The target was a TIGR02301 family protein from Hyphomicrobiales.

Target sequence: MAFWLGILPPALSAQDAPYEGKMLRIAEVLGSLHYLRNLCGETSNEWRERMDAIIAAEKPDEAERLRLVSSFNHGYRAFSDNYVRCTPSALAAIDRYMKEGESLSNELISRYGN

Starting minibinder sequence: MTLEELKEVVEELERISIAAGEKGNRKPPLLFLYAPFLAAKLAFKKEREGSVSEEEVEETYRRIMKKYRSVQ

In silico complex, binder last:
């Protein structure tokens, strides 16, 4: 038995787990953008609607759907609890989250697309 | 092309992605995520600076379509 080599772990879901992890982070990014863009620009449901569209396209089971929604809400609350004004810090965060969302989606395309 | 025309393209890609998910396609609906973030960056720039050039919009469109073709 070579347990010390990690060769006999339980079945790994590495492709599914990295995919879900990136989707959960994207959901969190959308939640942060939902708050910050409304704080610093036009009031809009664009980012929440994008979360809804992800659910429609991905068709997650109930448990995964709840994790996605929870991640979105977490991203929203990360800023809504302490940011009450559109500051330079809020604008910088918007830029960073948009870049992160682009990068994560590009990674999904590269690893899991055709 | 205009930013409004680019947004229409992004909406069409979104409809395509939703249709693919409804058929049980396992692969992520890739332009559904990527294209909106690129369009949102241009929209944010327009809000802050008052305008975006037609050239910037066209370059963004080309990046989106290059990615779309890469997953066909």
């Amino acid at each position: 038995m070579a347990f010390w080599l990690g060769i006999l772990p339980p079945a790994l879901s590495a492709q599914d787990a990295p995919y879900e992890g990136k989707m959960l982070r994207i959901a969190e990014v959308l939640g942060s953008l939902h708050y910050l863009r409304n704080l610093c620009g036009e009031t809009s449901n664009e980012w929440r609607e994008r979360m809804d569209a992800i659910i429609a396209a991905e068709k997650p089971d109930e448990a995964e759907r709840l994790r996605l929604v929870s991640s979105f809400n977490h991203g929203y609350r990360a800023f809504s609890d302490n940011y009450v004004r559109c500051t330079p810090s809020a604008l910088a965060a918007i830029d960073r989250y948009m870049k992160e969302g682009e990068s994560l989606s590009n990674e999904l395309i590269s690893r899991y697309g055709n | 092309m205009t930013l409004e025309e680019l947004k229409e393209v992004v909406e069409e890609l979104e409809r395509i992605s939703i249709a693919a998910g409804e058929k049980g396609n396992r692969k992520p609906p890739l332009l559904f995520l990527y294209a909106p973030f690129l369009a949102a960056k241009l929209a944010f720039k327009k809000e802050r600076e008052g305008s975006v050039s037609e050239e910037e919009v066209e370059e963004t469109y080309r990046r989106i379509m290059k990615k779309y073709r890469s997953v066909q």

All structures and all changes in binding described here came from computation, not from experiment.

The first candidate changed binder phenylalanine 37 to valine, in helix 2, and ranked about level with the starting design, which remained the incumbent. The phenyl ring had rested against target Val29, Leu30, Leu33, Trp47, Gly101 and Glu102. Valine reached only target Met98 and Glu102, while binder Val71 gained a contact with target Gly113. A smaller nonpolar side chain was apparently tolerated at this largely hydrophobic site, although the contacts did not explain why losing so much packing cost so little.

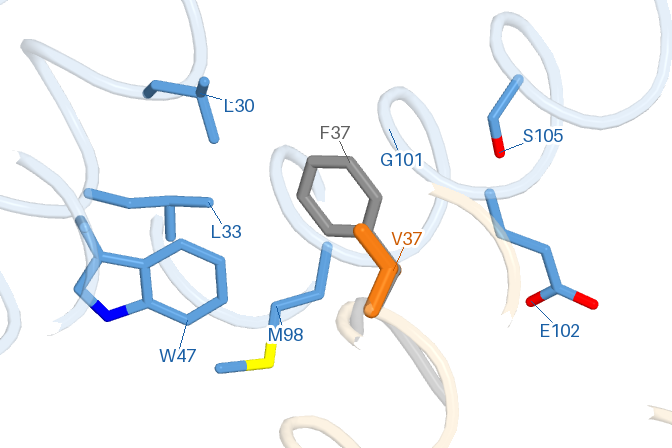
Binder phenylalanine 37 (gray) to valine (orange), with target residues in blue, including Leu30, Leu33, Trp47, Met98 and Glu102. Each close-up shows one of several predicted models, with close polar atoms joined by dashes; the text goes by what most predictions agree on, which may be fewer bonds.

Mutating binder leucine 31 to valine, early in helix 2, increased the predicted affinity. Leucine had made no consistent contact with the target, and valine only grazed target Ile109. So faint a contact was an unlikely explanation by itself, and the shorter side chain may instead have let this part of the helix settle more comfortably against the target. The candidate became the incumbent, and Val31 was carried forward.

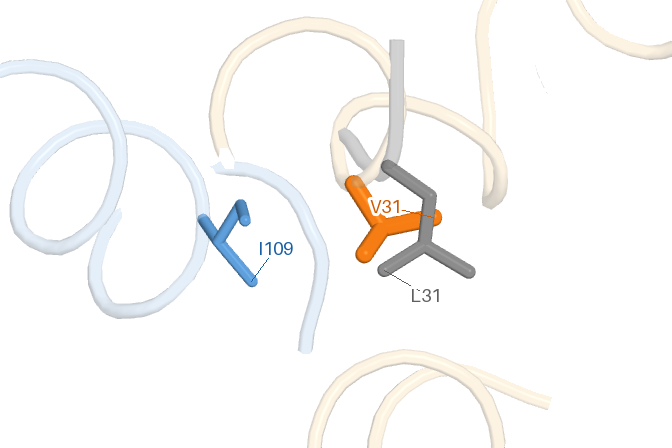
Binder leucine 31 to valine, beside target Ile109.

In helix 1, the mutation of binder serine 17 to glutamine ranked worse than the incumbent and was dropped. Serine had lightly brushed target Ala57, whereas glutamine found no lasting partner despite its greater reach. The longer polar side chain may have been harder to accommodate beside a small nonpolar residue.

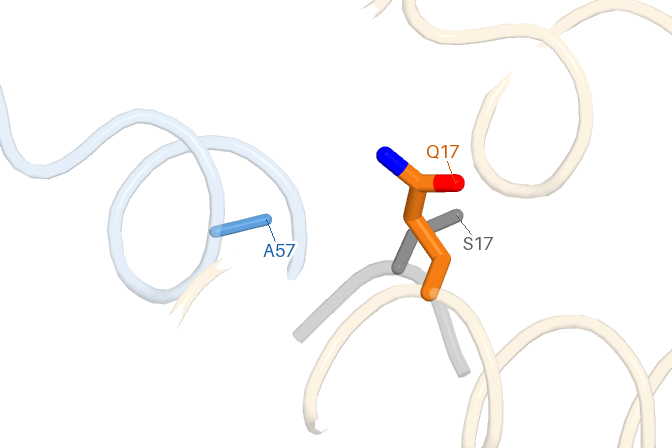
Binder serine 17 to glutamine, with target Ala57.

The candidate that changed binder alanine 40 to glycine, in helix 2, ranked better. Alanine had packed against target Trp47 and Met98, which glycine scarcely reached. In the binder's loop, Lys27 gained a contact with target Asn114 and Pro28 formed a backbone hydrogen bond to the same residue, while binder Phe44 lost its contact with target Met98. Glycine usually destabilizes a helix, so the benefit plausibly came from removing a methyl group beside two bulky target side chains and letting the binder sit differently. The new incumbent carried both Val31 and Gly40.

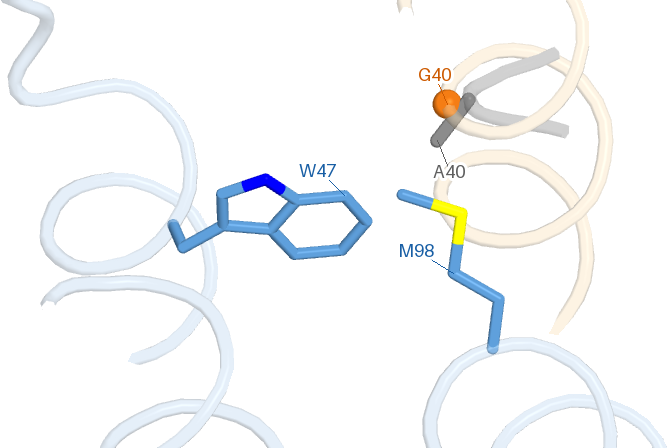
Binder alanine 40 to glycine, with target Trp47 and Met98.

With the mutation of binder leucine 30 to proline, near the start of helix 2, predicted affinity decreased sharply. Leucine had lain against target Leu108, Ile109 and Asn114. Proline kept the first two but met Gly113 in place of Asn114. Binder Lys27, Pro28 and Val71 also parted from target Asn114, and a new contact between binder Pro28 and target Glu58 did not appear to compensate. The short, rigid ring probably disturbed the fit around the end of the target chain. Leucine was retained.

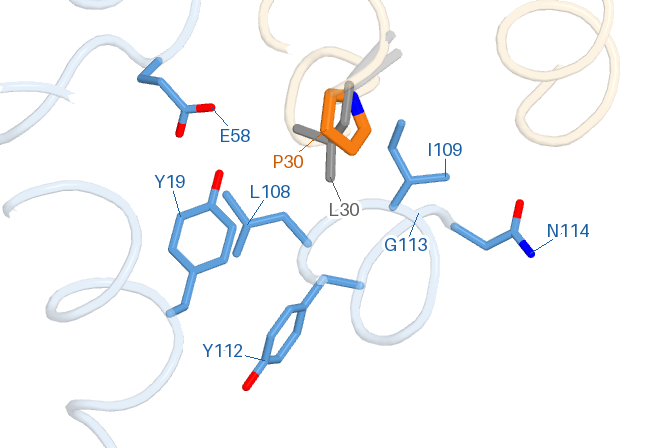
Binder leucine 30 to proline, with target residues including Leu108, Ile109, Gly113 and Asn114.

Changing binder proline 36 to lysine, within helix 2, left the ranking essentially unchanged, and the incumbent stood. Proline had contacted target Arg50. Lysine kept that contact, reached target Trp47 and formed a salt bridge with target Glu46, but it also placed a positive charge close to the arginine. Elsewhere, binder Lys27 and Phe44 picked up target Tyr19 and Met98, respectively, while binder Pro28 lost its hydrogen bond and binder Leu30 and Phe32 separated from target Ile109 and Ala57. The gains and losses seemed to cancel.

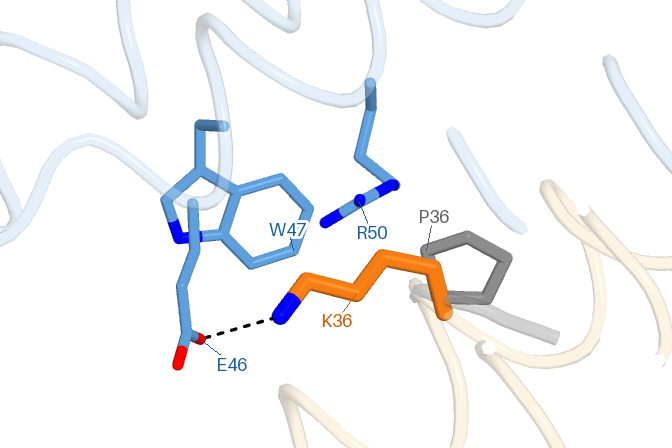
Binder proline 36 to lysine, with target Glu46, Trp47 and Arg50.

The mutation of binder lysine 41 to glutamine, in helix 2, made no appreciable difference to predicted affinity and was not adopted. Both side chains lay against target Met98, and the salt bridge to target Glu102 became a hydrogen bond. Binder Phe37 gained a contact with target Ile26, while binder Lys27 lost its contact with target Asn114. A neutral hydrogen-bond donor appeared to serve the glutamate about as well as a charged one.

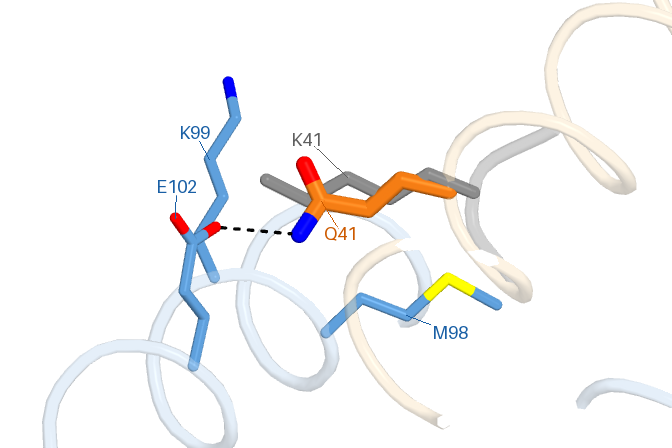
Binder lysine 41 to glutamine, with target Met98, Lys99 and Glu102.

A candidate changing binder phenylalanine 37 to histidine ranked far worse than the incumbent. Histidine formed a hydrogen bond to the backbone of target Met98 and packed against target Met98, Gly101 and Glu102, but it gave up target Val29, Leu30, Leu33 and Trp47. Valine had given up the same contacts without penalty, albeit in the starting design. The likelier problem was therefore the burial of a polar ring in nonpolar surroundings, at a cost that the hydrogen bond did not repay.

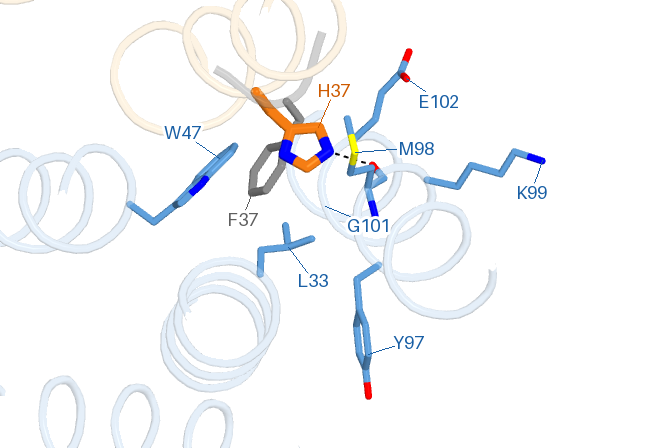
Binder phenylalanine 37 to histidine, with target residues including Leu33, Trp47, Met98, Gly101 and Glu102.

Further along helix 2, mutating binder phenylalanine 44 to tyrosine caused a large decrease in predicted affinity. Both rings contacted target Arg37, Leu91 and Ile94, and the only contact lost was between binder Val71 and target Gly113. These differences did not account for the size of the effect. The added hydroxyl may have been crowded, or stripped of water without finding a partner. The incumbent kept Phe44.

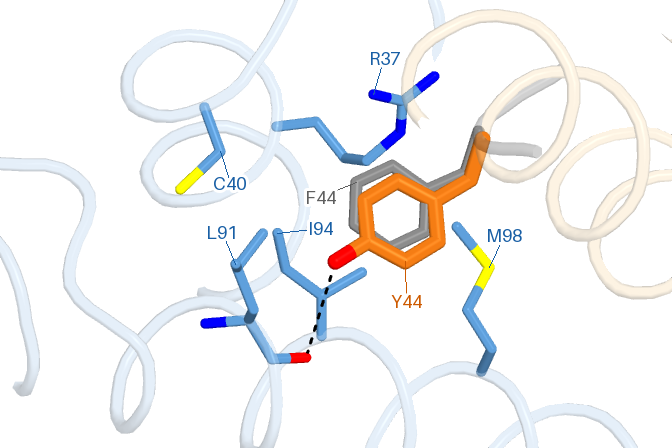
Binder phenylalanine 44 to tyrosine, with target Arg37, Cys40, Leu91, Ile94 and Met98.

The mutation of binder glycine 21 to tryptophan, in helix 1, ranked much worse and was discarded. Glycine had only skimmed target Ala57 and Lys59, and tryptophan packed against both. However, binder Ile18 lost its contact with target Ala56, and the hydrogen bond between binder Pro28 and target Asn114 disappeared. The bulky indole probably acted as a wedge where the two proteins approached closely, making its own contacts at the expense of others.

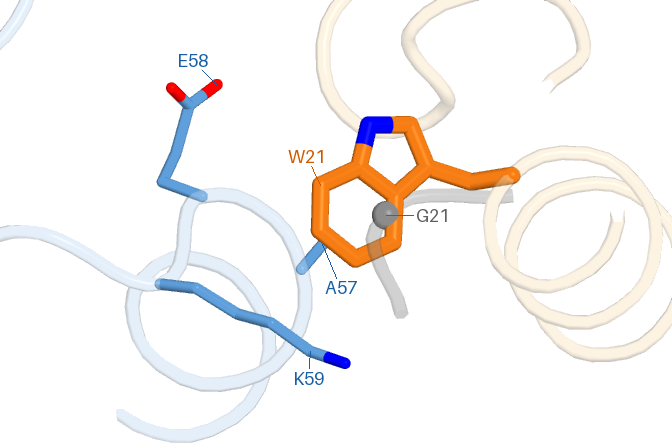
Binder glycine 21 to tryptophan, with target Ala57, Glu58 and Lys59.

Changing binder leucine 30 to lysine gave a candidate on a par with the incumbent, which stayed in place. Lysine lost target Leu108 but kept Ile109 and Asn114, reached target Tyr19, and made a main-chain hydrogen bond with the backbone of Asn114. Its long run of methylene groups could plausibly stand in for leucine, and unlike proline it preserved the contacts around the end of the target chain.

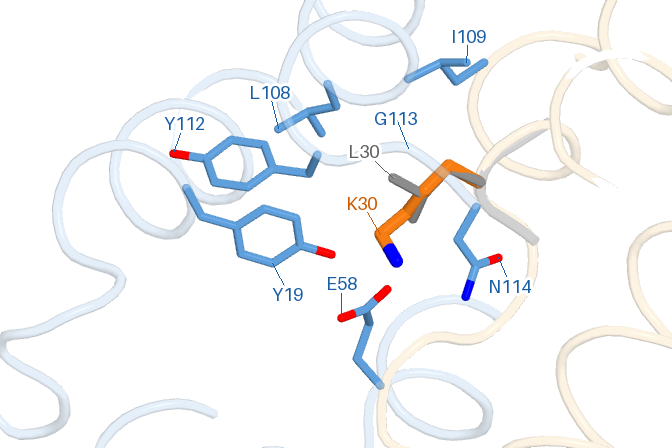
Binder leucine 30 to lysine, with target residues including Tyr19, Leu108, Ile109 and Asn114.

On mutation of binder valine 31 to tryptophan, predicted affinity decreased steeply, and Val31 was kept. Tryptophan made fuller contact with target Ile109 than valine had, but binder Leu30 lost its hold on that same residue. The hydrogen bond from binder Pro28 was also lost, as was the contact between binder Val71 and target Gly113. Together with the advantage of valine over leucine, this suggested that the position suited a compact side chain that left room for its neighbors.

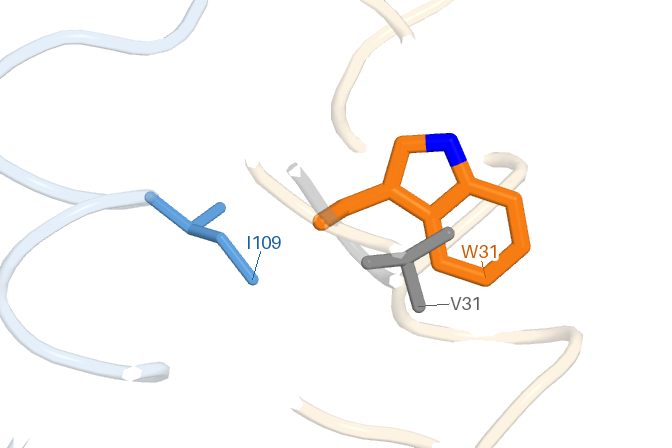
Binder valine 31 to tryptophan, beside target Ile109.

The candidate with binder isoleucine 18 mutated to methionine, in helix 1, ranked far worse. Isoleucine had spanned target Ala56 and Ala57, whereas methionine touched only Ala57. Binder Lys27, Pro28 and Val71 all lost their interactions with target Asn114. The flexible, unbranched chain may have covered the two alanines less well than the stiffer isoleucine, allowing the binder to shift.

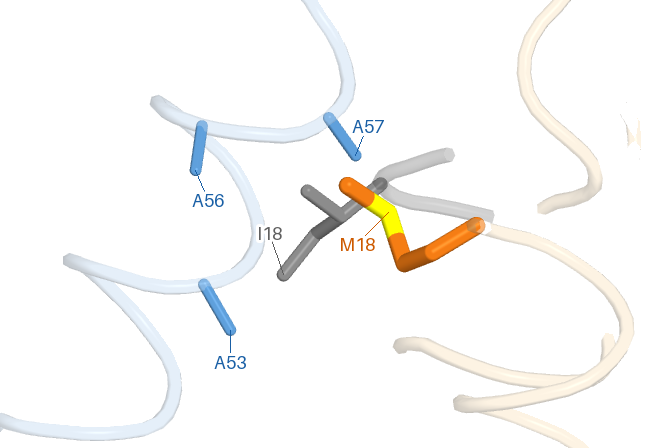
Binder isoleucine 18 to methionine, with target Ala53, Ala56 and Ala57.

At the same binder position, changing isoleucine 18 to phenylalanine decreased predicted affinity, though less severely. The ring kept target Ala56 and lost Ala57. Binder Glu14 separated from target Ala53, and binder Pro28 and Val71 from target Asn114. Neither replacement covered both alanines, which suggested that shape mattered here beyond hydrophobicity alone. Ile18 remained in the incumbent.

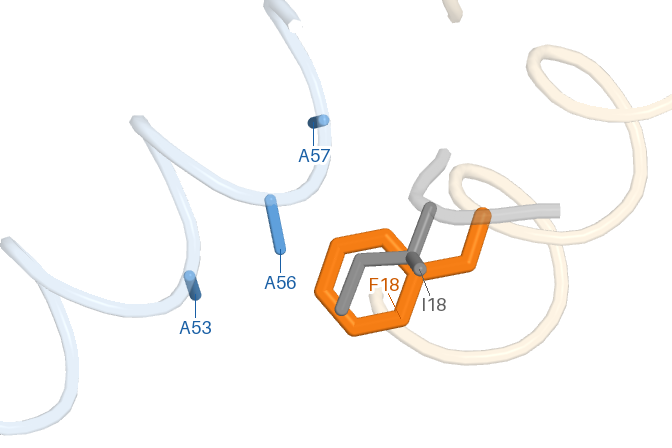
Binder isoleucine 18 to phenylalanine, with target Ala53, Ala56 and Ala57.

Mutating binder proline 36 to glutamate produced a candidate that ranked worse than the incumbent. Glutamate kept the contact with target Arg50 and added a salt bridge to it, but binder Glu14 lost its own salt bridge to that arginine. The new ion pair thus seemed merely to replace an existing one. Binder Arg26 gained a salt bridge with target Asp16 and a contact with target Tyr19, and binder Lys27 met target Gly113. Binder Pro28 lost its hydrogen bond and binder Phe32 left target Ala57, but both losses had also occurred with lysine at no net cost, so the contacts explained the result only in part.

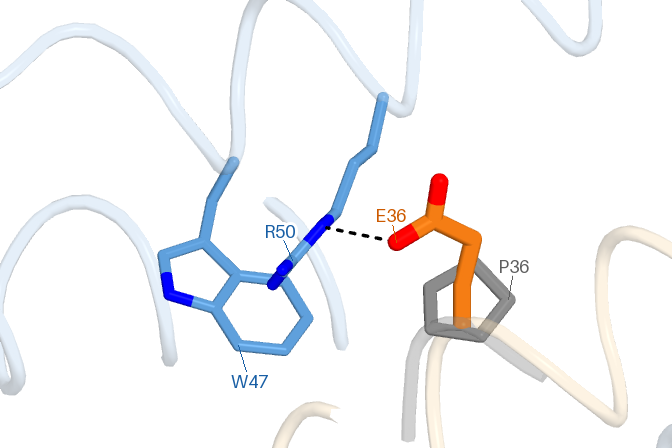
Binder proline 36 to glutamate, with target Trp47 and Arg50.

In the loop before helix 2, the mutation of binder proline 28 to leucine decreased predicted affinity and was not kept. The backbone hydrogen bond to target Asn114 vanished, and leucine made no persistent contact in its place. Binder Lys27, Pro29 and Leu30 gained contacts with target Gly113, Ala57 and Tyr19, respectively, while binder Phe32 and Val71 lost target Ala57 and Asn114. Proline's rigidity had probably helped hold the loop in a shape that suited the target.

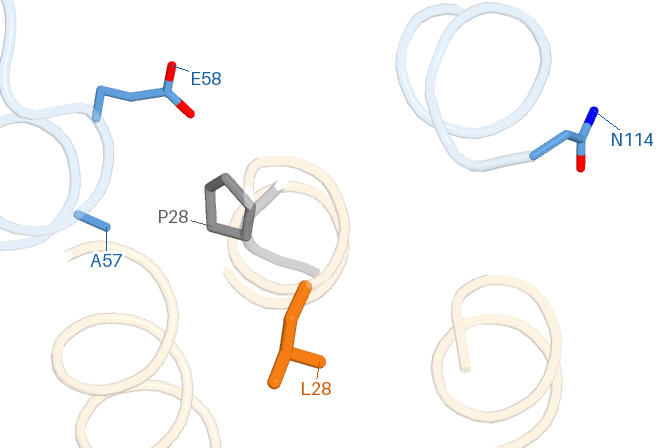
Binder proline 28 to leucine, with target Ala57, Glu58 and Asn114.

A candidate changing binder leucine 30 to valine ranked much worse. Valine held on to target Ile109 but reached neither Leu108 nor Asn114, and binder Pro28 and Val71 lost Asn114 as well. Valine and proline both fell short of that asparagine, whereas leucine and lysine both met it. The position therefore appeared to need length, and perhaps a side chain that favors a helix, more than a strictly nonpolar residue.

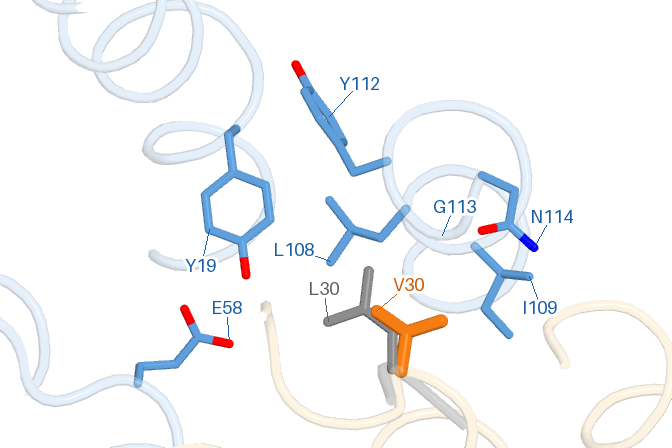
Binder leucine 30 to valine, with target residues including Leu108, Ile109 and Asn114.

The best design overall combined leucine 31 to valine with alanine 40 to glycine. It ranked far better than the starting design, and its interface was predicted with confidence.

Final minibinder sequence: MTLEELKEVVEELERISIAAGEKGNRKPPLVFLYAPFLAGKLAFKKEREGSVSEEEVEETYRRIMKKYRSVQ

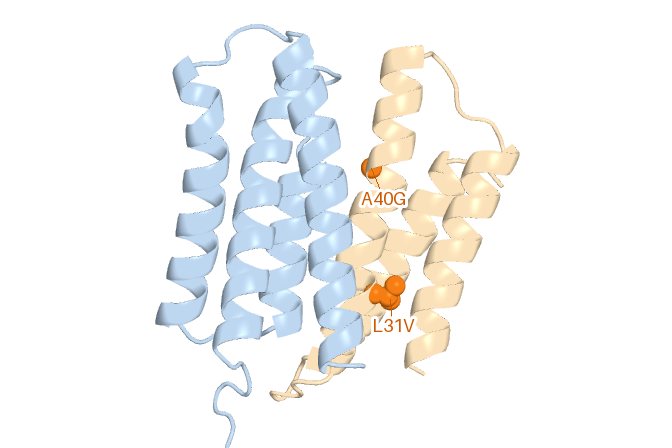
The final complex, with the target in pale blue, the binder in pale orange and the mutated binder positions, Val31 and Gly40, as orange spheres.

The predictions favored a binder whose helix 2 carried most of the interface through nonpolar side chains. Binder Phe37 sat among target Val29, Leu30, Leu33 and Trp47, and binder Phe44 lay against target Arg37, Leu91 and Ile94. Position 37 accepted phenylalanine or, in the starting design, valine, while position 44 favored a ring without a hydroxyl. Binder Phe32, Leu33, Tyr34 and Leu38 added packing but were not varied. Salt bridges linked binder Glu14 to target Arg50, binder Glu47 to target Arg37, and binder Lys41 and Arg63 to target Glu102, although a neutral donor sufficed at position 41. Near the end of the target chain, the predictions favored a long side chain such as leucine or lysine at binder position 30 and proline at 28. Over target Ala56 and Ala57, they favored isoleucine at binder position 18.

Small residues were preferred where the binder only just met the target: serine at 17, glycine at 21 and 40, and valine at 31. The changes to avoid were added bulk at those positions, a polar ring at 37 or 44, a short side chain at 30, and a glutamate at 36 that might compete for target Arg50. In these predictions, an extra contact at one residue often counted for less than a shape that left the rest of the interface in place.